# Side chain by side chain: a minibinder for a DUF1934 protein

The starting design is a 73-residue minibinder that lays two helices against the strands and loops of its target, a DUF1934 domain-containing protein from Bombilactobacillus.

Target: MERNAQNVQVHLKTQVVQDGEINNYHVDQAGEVVRLGDKLYIRYQEAPAEQENENVKVIVKIDSDNQISIKRKVGNNLTTNMVFNQLAEQNFDYQTAFGALKLVSRTKKLNVLVAKAPFSGQIDLDYSLHSGDNLIGDYKLQLIFS

Starting design: SEEERLERRARRLYKIARNVLRRYRRRRGRRRSKREEAELIVALLEDLMYKLYGFKLSPSQVKMLERLVKKMV

Co-folded model of the target and the binder:
């Protein structure tokens, strides 16, 4: 079992487009990368939303060339485990104060680059989120660790 | 306009929010007024706009959302 975690700086940018409106989200946080077999796990924390008192723990898993997941937890409670696969739609739940919202991701683009010297990586992910036949929005995400 | 943009976002999420609350109501077994229903929808829409769009509503935008939701309920 690989137990070595490498300290990295995580830079995340997400652009959301819905009904012609653009919103941008940025994170720049110290984090860790752990390799376990052929998988990479990028761990960092985000500041809480105003309605939450605890940091959001984020785990990004690079599962394969075609799949990543982004897990978000507050305390011991899983908020969501978003799964993105280039070859097929993915179903997941997003927890709200009034119960789970069932979502579907459709991945348009997933590029993952990992360099060994110096150790660094980049994820580029373009996707849409849906609830049933409802388009929620289009997303462009870039995560860089170094 | 700001109100038109907020209305489009609210309408996009409204059916989704209502379906979540429909399941929530079934588990409670207690009847709610239309006013209580609207209040829950507004709270859920505010939460979803932040979580899904990164859009944090100001107090004036929340009041605007309340008016819009009354028209939808």
């Amino acid at each position: 079992m690989e137990r070595n975690a490498q300290n990295v700086q995580v830079h995340l940018k997400t652009q959301v487009v819905q009904d012609g409106e653009i919103n941008n989200y940025h994170v720049d946080q110290a984090g860790e990368v752990v390799r376990l077999g052929d998988k990479l796990y990028i761990r960092y924390q985000e500041a809480p939303a105003e309605q939450e008192n605890e940091n959001v723990k984020v785990i990004v898993k690079i599962d394969s060339d075609n799949q990543i997941s982004i897990k978000r937890k507050v305390g011991n409670n899983l908020t969501t485990n978003m799964v993105f696969n280039q070859l097929a739609e993915q179903n997941f739940d997003y927890q709200t104060a009034f119960g789970a919202l069932k979502l579907v991701s459709r991945t348009k683009k997933l590029n993952v680059l990992v360099a060994k010297a110096p150790f660094s990586g980049q994820i580029d992910l373009d996707y849409s989120l849906h609830s049933g036949d409802n388009l929620i929005g289009d997303y462009k995400l870039q995560l860089i660790f170094s | 306009s700001e109100e038109e943009r907020l209305e489009r976002r609210a309408r996009r999420l409204y059916k989704i929010a209502r379906n979540v609350l429909r399941r929530y109501r079934r588990r409670r077994g207690r009847r709610r007024s239309k006013r209580e229903e609207a209040e829950l929808i507004v709270a859920l829409l505010e939460d979803l706009m932040y979580k899904l769009y990164g859009f944090k509503l100001s107090p004036s935008q929340v009041k605007m959302l309340e008016r819009l939701v009354k028209k939808m309920v």

On the binder's first helix, R8 and R12 form salt bridges with target E21 and D19. Hydrophobic side chains from both helices gather around the target's loop residue F98, while binder K51, L52 and Y53, on the second helix, lie along strands bearing target Y94, I136 and V16. All structures and binding effects here are computed predictions, not measurements.

## 1. What happens with Y53->F?

Predicted affinity falls, so the starting design remains the running best. Phenylalanine still rests against target V16, Q18 and I136, but without the hydroxyl it loses the hydrogen bond to the I136 backbone. That is a plausible cause, although binder K51 also loses its bond to the backbone of target Q95.

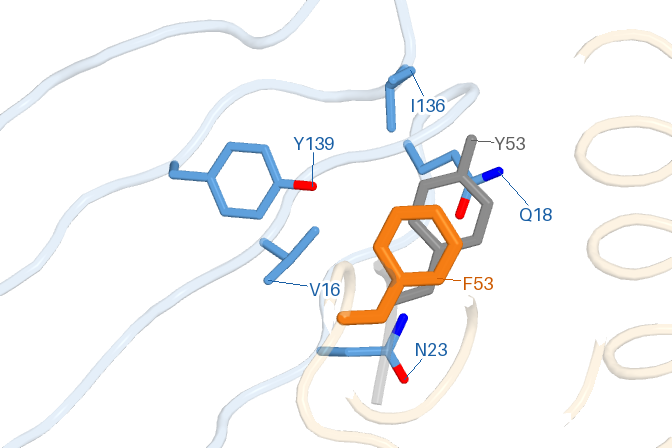
Y53->F near target V16, Q18 and I136, with the old side chain gray, the new one orange and target residues blue. These views use one predicted model apiece and draw its polar contacts as dashes; a bond that most other predictions lack is treated as absent in the text.

## 2. What does L40->F do?

The prediction is about level, and leucine stays. Both side chains reach from the second helix to target F98, so an aromatic ring seems to add little to the existing hydrophobic contact.

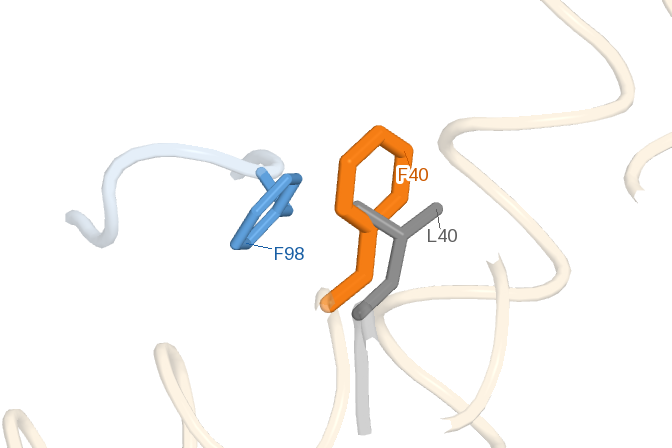
L40->F beside target F98.

## 3. How does L40->Y compare?

Predicted affinity again holds steady, leaving the running best in place. Tyrosine meets target F98 as leucine does, and its hydroxyl finds no bonding partner on the target.

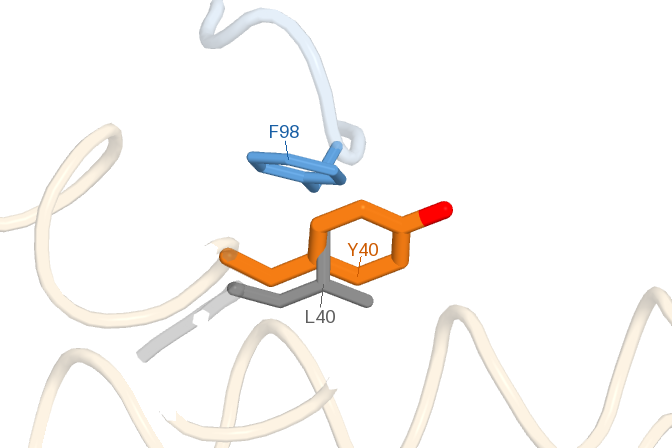
L40->Y beside target F98.

## 4. What follows from L21->I?

The modelled interface improves, and this becomes the running best. Either isomer touches target F98 from the first helix. Elsewhere, binder R9 gains a hydrogen bond to target Q18 and binder L48 meets target L101, so isoleucine's branching near the backbone may subtly reseat the helices. Binder K51 loses its bond to target Q95 here too, suggesting that this bond is dispensable.

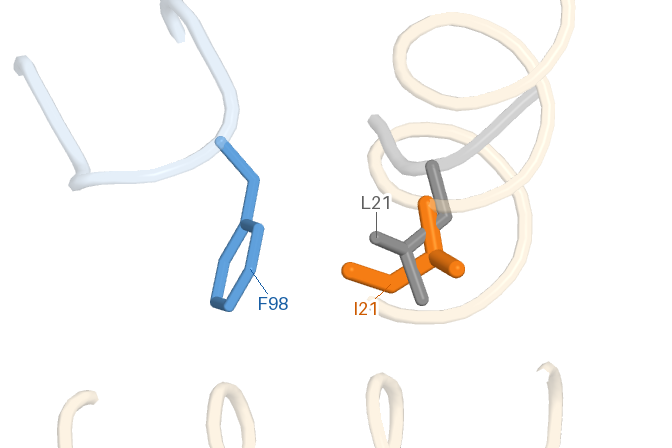
L21->I next to target F98.

## 5. What is the effect of R5->S?

There is no clear predicted gain or loss, and arginine stays. On the first helix, serine replaces a salt bridge and close contact with target E21 by a hydrogen bond, which apparently serves about as well.

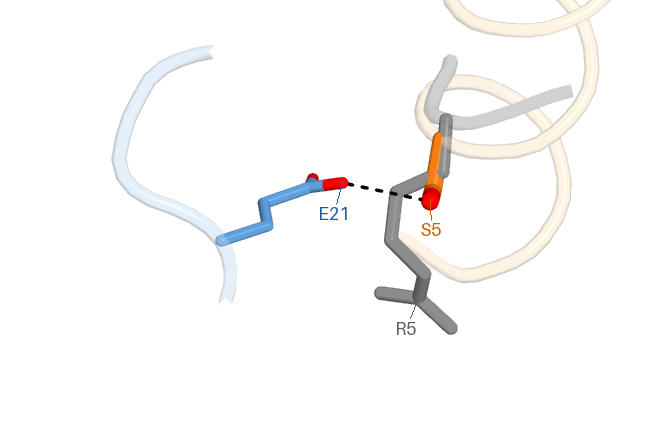
R5->S with target E21.

## 6. How do V20->M, I21->Y and K56->Y fare together?

They bring a predicted loss and are dropped. Binder M20 adds target T96 to its contacts with F98 and L101, and binder Y21 still meets target F98. In the binder's loop, Y56 gives up lysine's salt bridge to target E50 and only grazes target A49.

Binder Y50 gains a hydrogen bond to the backbone of target A47, but the contacts gained in trial 4 disappear. Crowding around target F98 or the missing charge pair could be responsible.

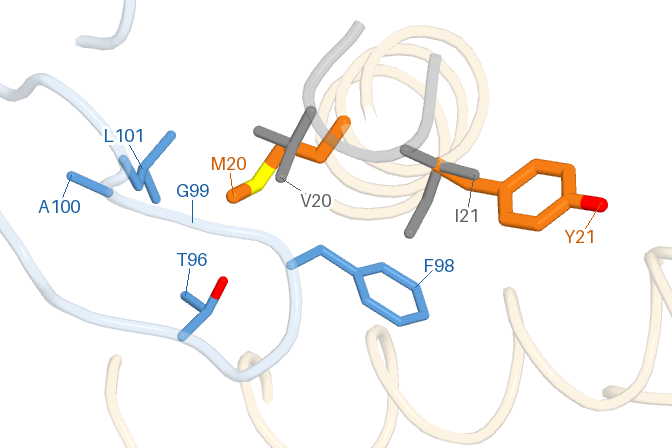
V20->M and I21->Y near target T96, F98 and L101.

## 7. What comes of R5->K, R8->I, Y24->H and F55->Y?

The modelled interface deteriorates, so the running best stands. Binder positions 5, 24 and 55 keep their respective target partners, E21, F98 and N23. Uncharged I8, however, cannot keep arginine's salt bridge to target E21, and binder R9, A43 and Y50 lose contacts too. Histidine may also offer target F98 a less hydrophobic surface, but no single change can be blamed.

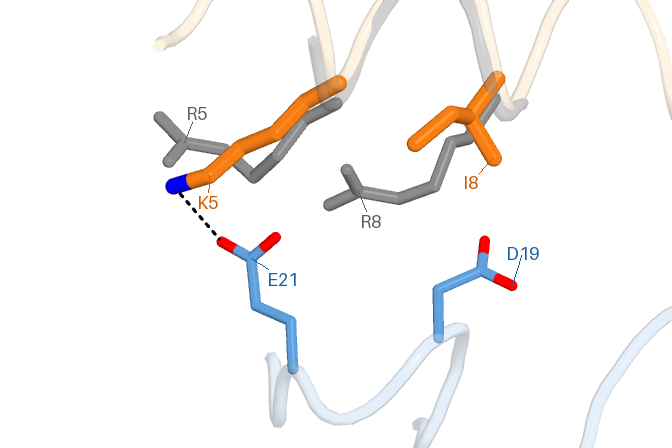
R5->K and R8->I near target D19 and E21.

## 8. What does I21->P do?

Predicted affinity falls, and isoleucine is retained. Where isoleucine leans on target F98, proline makes no consistent contact, although binder V20 now reaches target G99. Proline also lacks the backbone hydrogen used in helical bonding, so it may distort the first helix.

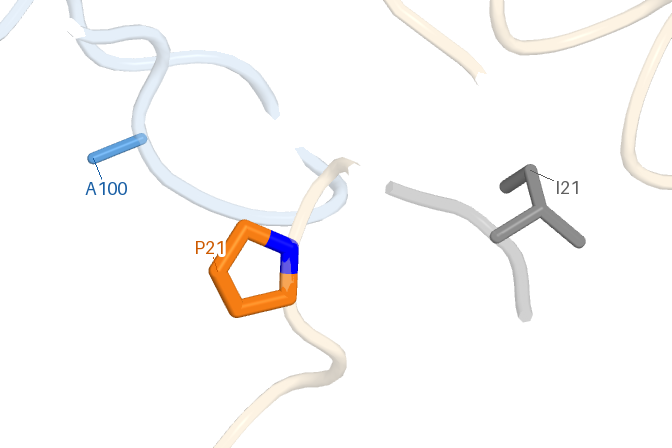
I21->P near target A100, with the old binder laid onto the new pose.

## 9. What happens with L40->M, L52->W and F55->L?

The result is a predicted gain, and all three changes enter the running best. Binder W52 keeps leucine's contact with target I136 and its backbone hydrogen bond to target Y139, while the broad ring reaches target Y94, L101 and L103. Binder M40 stays against target F98, and L55, in the binder's loop, draws away from target N23.

Wider hydrophobic coverage may outweigh the losses, which include binder R8's salt bridge, but tryptophan is not tested alone.

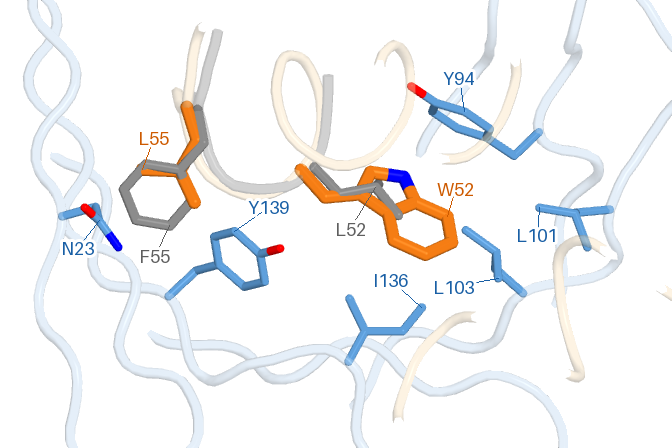
L52->W and F55->L among target N23, Y94, L101, L103, I136 and Y139.

## 10. How do R9->H, I16->H and Y24->F fare?

This set gives a predicted loss and is left behind. On the first helix, H9 hydrogen-bonds to target Q18 and E21, which arginine only brushes. Binder H16 bonds to target S131 and N134 but gives up isoleucine's contact with target L101, while binder F24 still meets target F98. New hydrogen bonds need not pay off, perhaps because polar groups must shed water to form them.

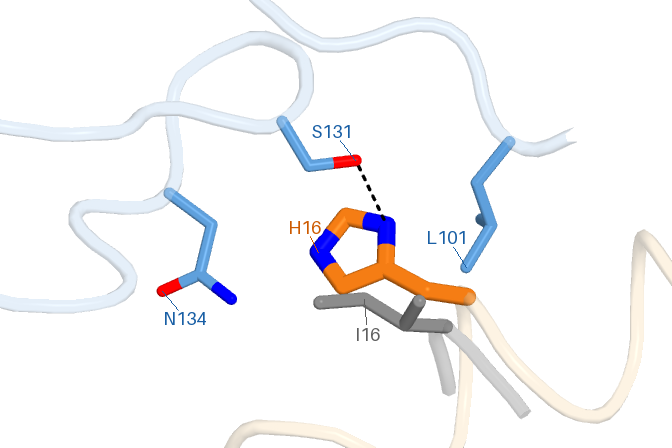
I16->H near target L101, S131 and N134.

## 11. What follows from R5->Y, L48->V, Y50->F and Y53->E?

Predicted affinity falls sharply, and none is kept. The variant cannot be placed reliably on the target, so its contacts are unknown. In the running best, binder Y53 lies against hydrophobic target V16 and I136, where a charged glutamate would plausibly fit poorly. Losing binder R5's charge near target E21, or either remaining change, could also contribute.

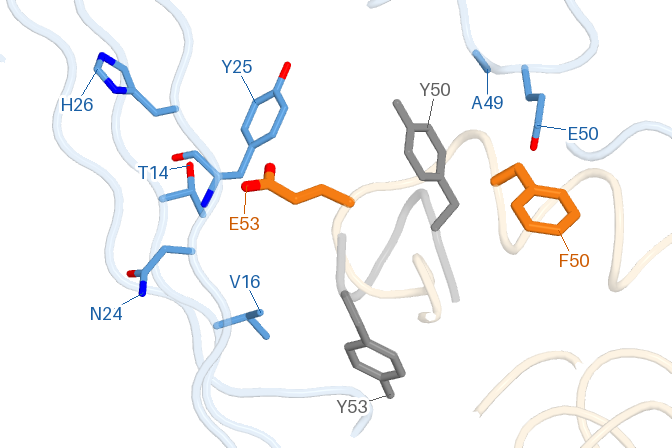
Y53->E and Y50->F near target V16, Y25, A49 and E50, with the variant laid onto the earlier design's pose.

## 12. What is the effect of A43->E?

Predicted affinity is essentially unchanged, so alanine stays. The longer glutamate reaches from the second helix to rest against target F98, which alanine only skims, and binder K56 meets target E50. The added contact brings no evident benefit.

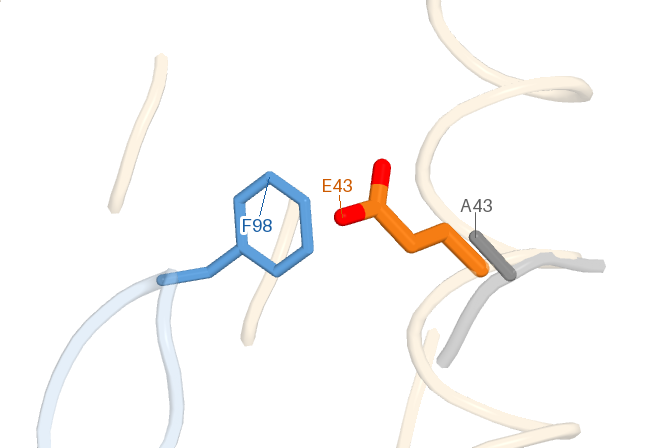
A43->E beside target F98.

## 13. What comes of R5->A, R12->K and W52->Y?

The modelled interface deteriorates markedly, and the running best holds. Binder A5 loses the salt bridge to target E21, though binder R8 regains one, and binder K12 preserves the bridge to target D19. Binder Y52 trades target L101 for L129 while keeping tryptophan's other partners. These modest shifts do not explain so large a loss.

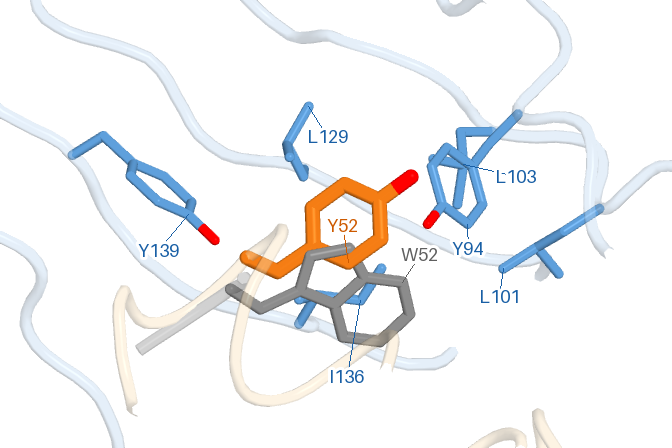
W52->Y among target Y94, L101, L103, L129, I136 and Y139.

## 14. What does R9->K do?

The prediction hardly moves, and arginine remains. Lysine turns glancing contacts into a hydrogen bond with target Q18 and a salt bridge with target E21. Competition from water may limit their value.

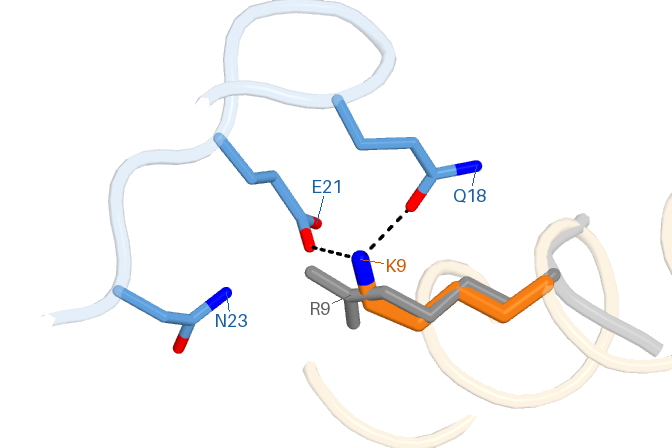
R9->K near target Q18, E21 and N23.

## 15. How does R9->K fare alongside L48->R and K51->L?

A large predicted loss follows, and the set is discarded. Binder K9 bonds as it does in trial 14, which points to the second-helix changes. R48 presses against target Y94, bringing charge to a largely hydrophobic patch that leucine only brushes, while L51, like lysine before it, makes little contact. Binder I16, Y50 and Y53 lose contacts with target L101, A49 and V16, respectively. The new charge is a reasonable suspect, though it is not isolated.

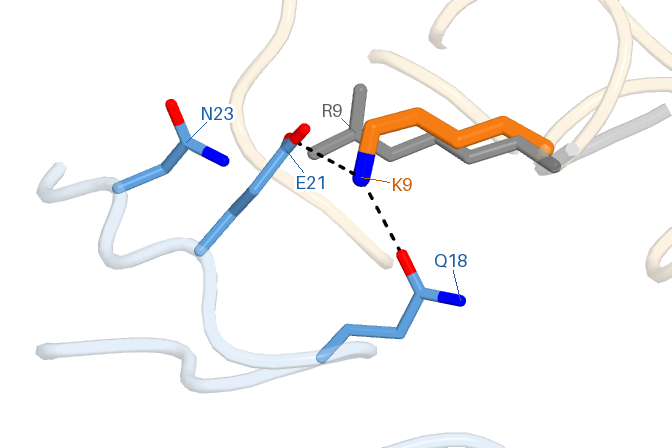
R9->K in this combination, with target Q18, E21 and N23.

## 16. What happens with V20->I, A43->E, K51->F and W52->L?

Predicted affinity rises, and all four changes join the running best. Where lysine is only loosely engaged, binder F51 settles against target T80, M82, Y94 and L103. Binder L52 gives up tryptophan's wider reach but keeps target I136 and Y139. Binder I20 retains target F98 and L101, binder E43 meets target F98, and binder D47 gains a hydrogen bond to target Y94.

Phenylalanine may take over tryptophan's role in covering target Y94 and L103, though the gain belongs to the whole set.

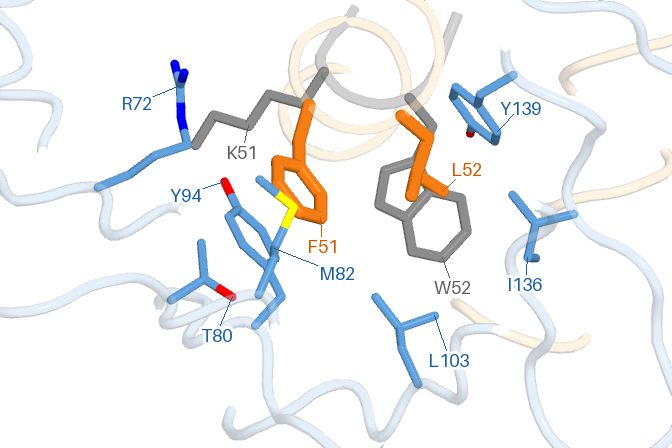
W52->L and K51->F among target T80, M82, Y94, L103, I136 and Y139.

## The resulting design and what the target asks of it

The design from trial 16 is the best overall, with a large predicted gain over the start. It carries V20->I, L21->I, L40->M, A43->E, K51->F and F55->L, and position 52 is leucine once more.

Final design: SEEERLERRARRLYKIARNIIRRYRRRRGRRRSKREEAEMIVELLEDLMYFLYGLKLSPSQVKMLERLVKKMV

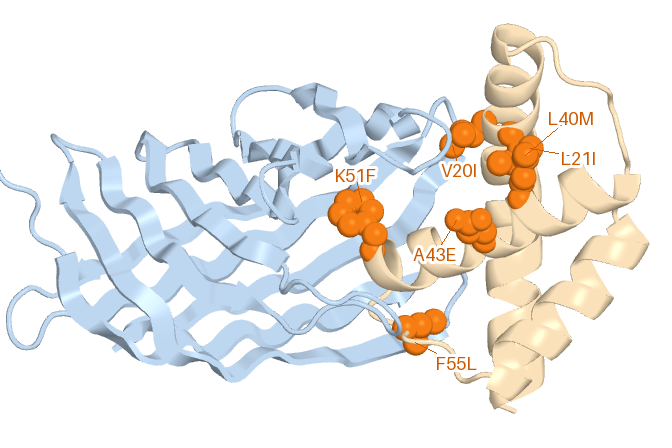
The final complex, with the target pale blue, the binder pale orange and side chains that differ from the start as orange spheres.

The predictions favor a hydrophobic cradle for target F98, built from binder positions 20, 21, 24, 40 and 44. Isoleucine is preferred at 21, while 40 accepts aliphatic or aromatic side chains. They also favor designs that cover target Y94 and L103 with phenylalanine at 51 or tryptophan at 52, although both appear only in combinations. At 53 they favor tyrosine, which offers a ring to target V16 and I136 and a hydroxyl to the I136 backbone.

Near target D19 and E21, the best design keeps arginines at 5, 8 and 12, though serine is tolerated at 5 and extra polar bonds from 9 bring no predicted gain. The predictions argue against proline at 21 and against removing the hydroxyl at 53. Less certainly, because other changes accompany them, they also disfavor arginine at 48 and glutamate at 53, both of which would put charge beside the target's hydrophobic surface.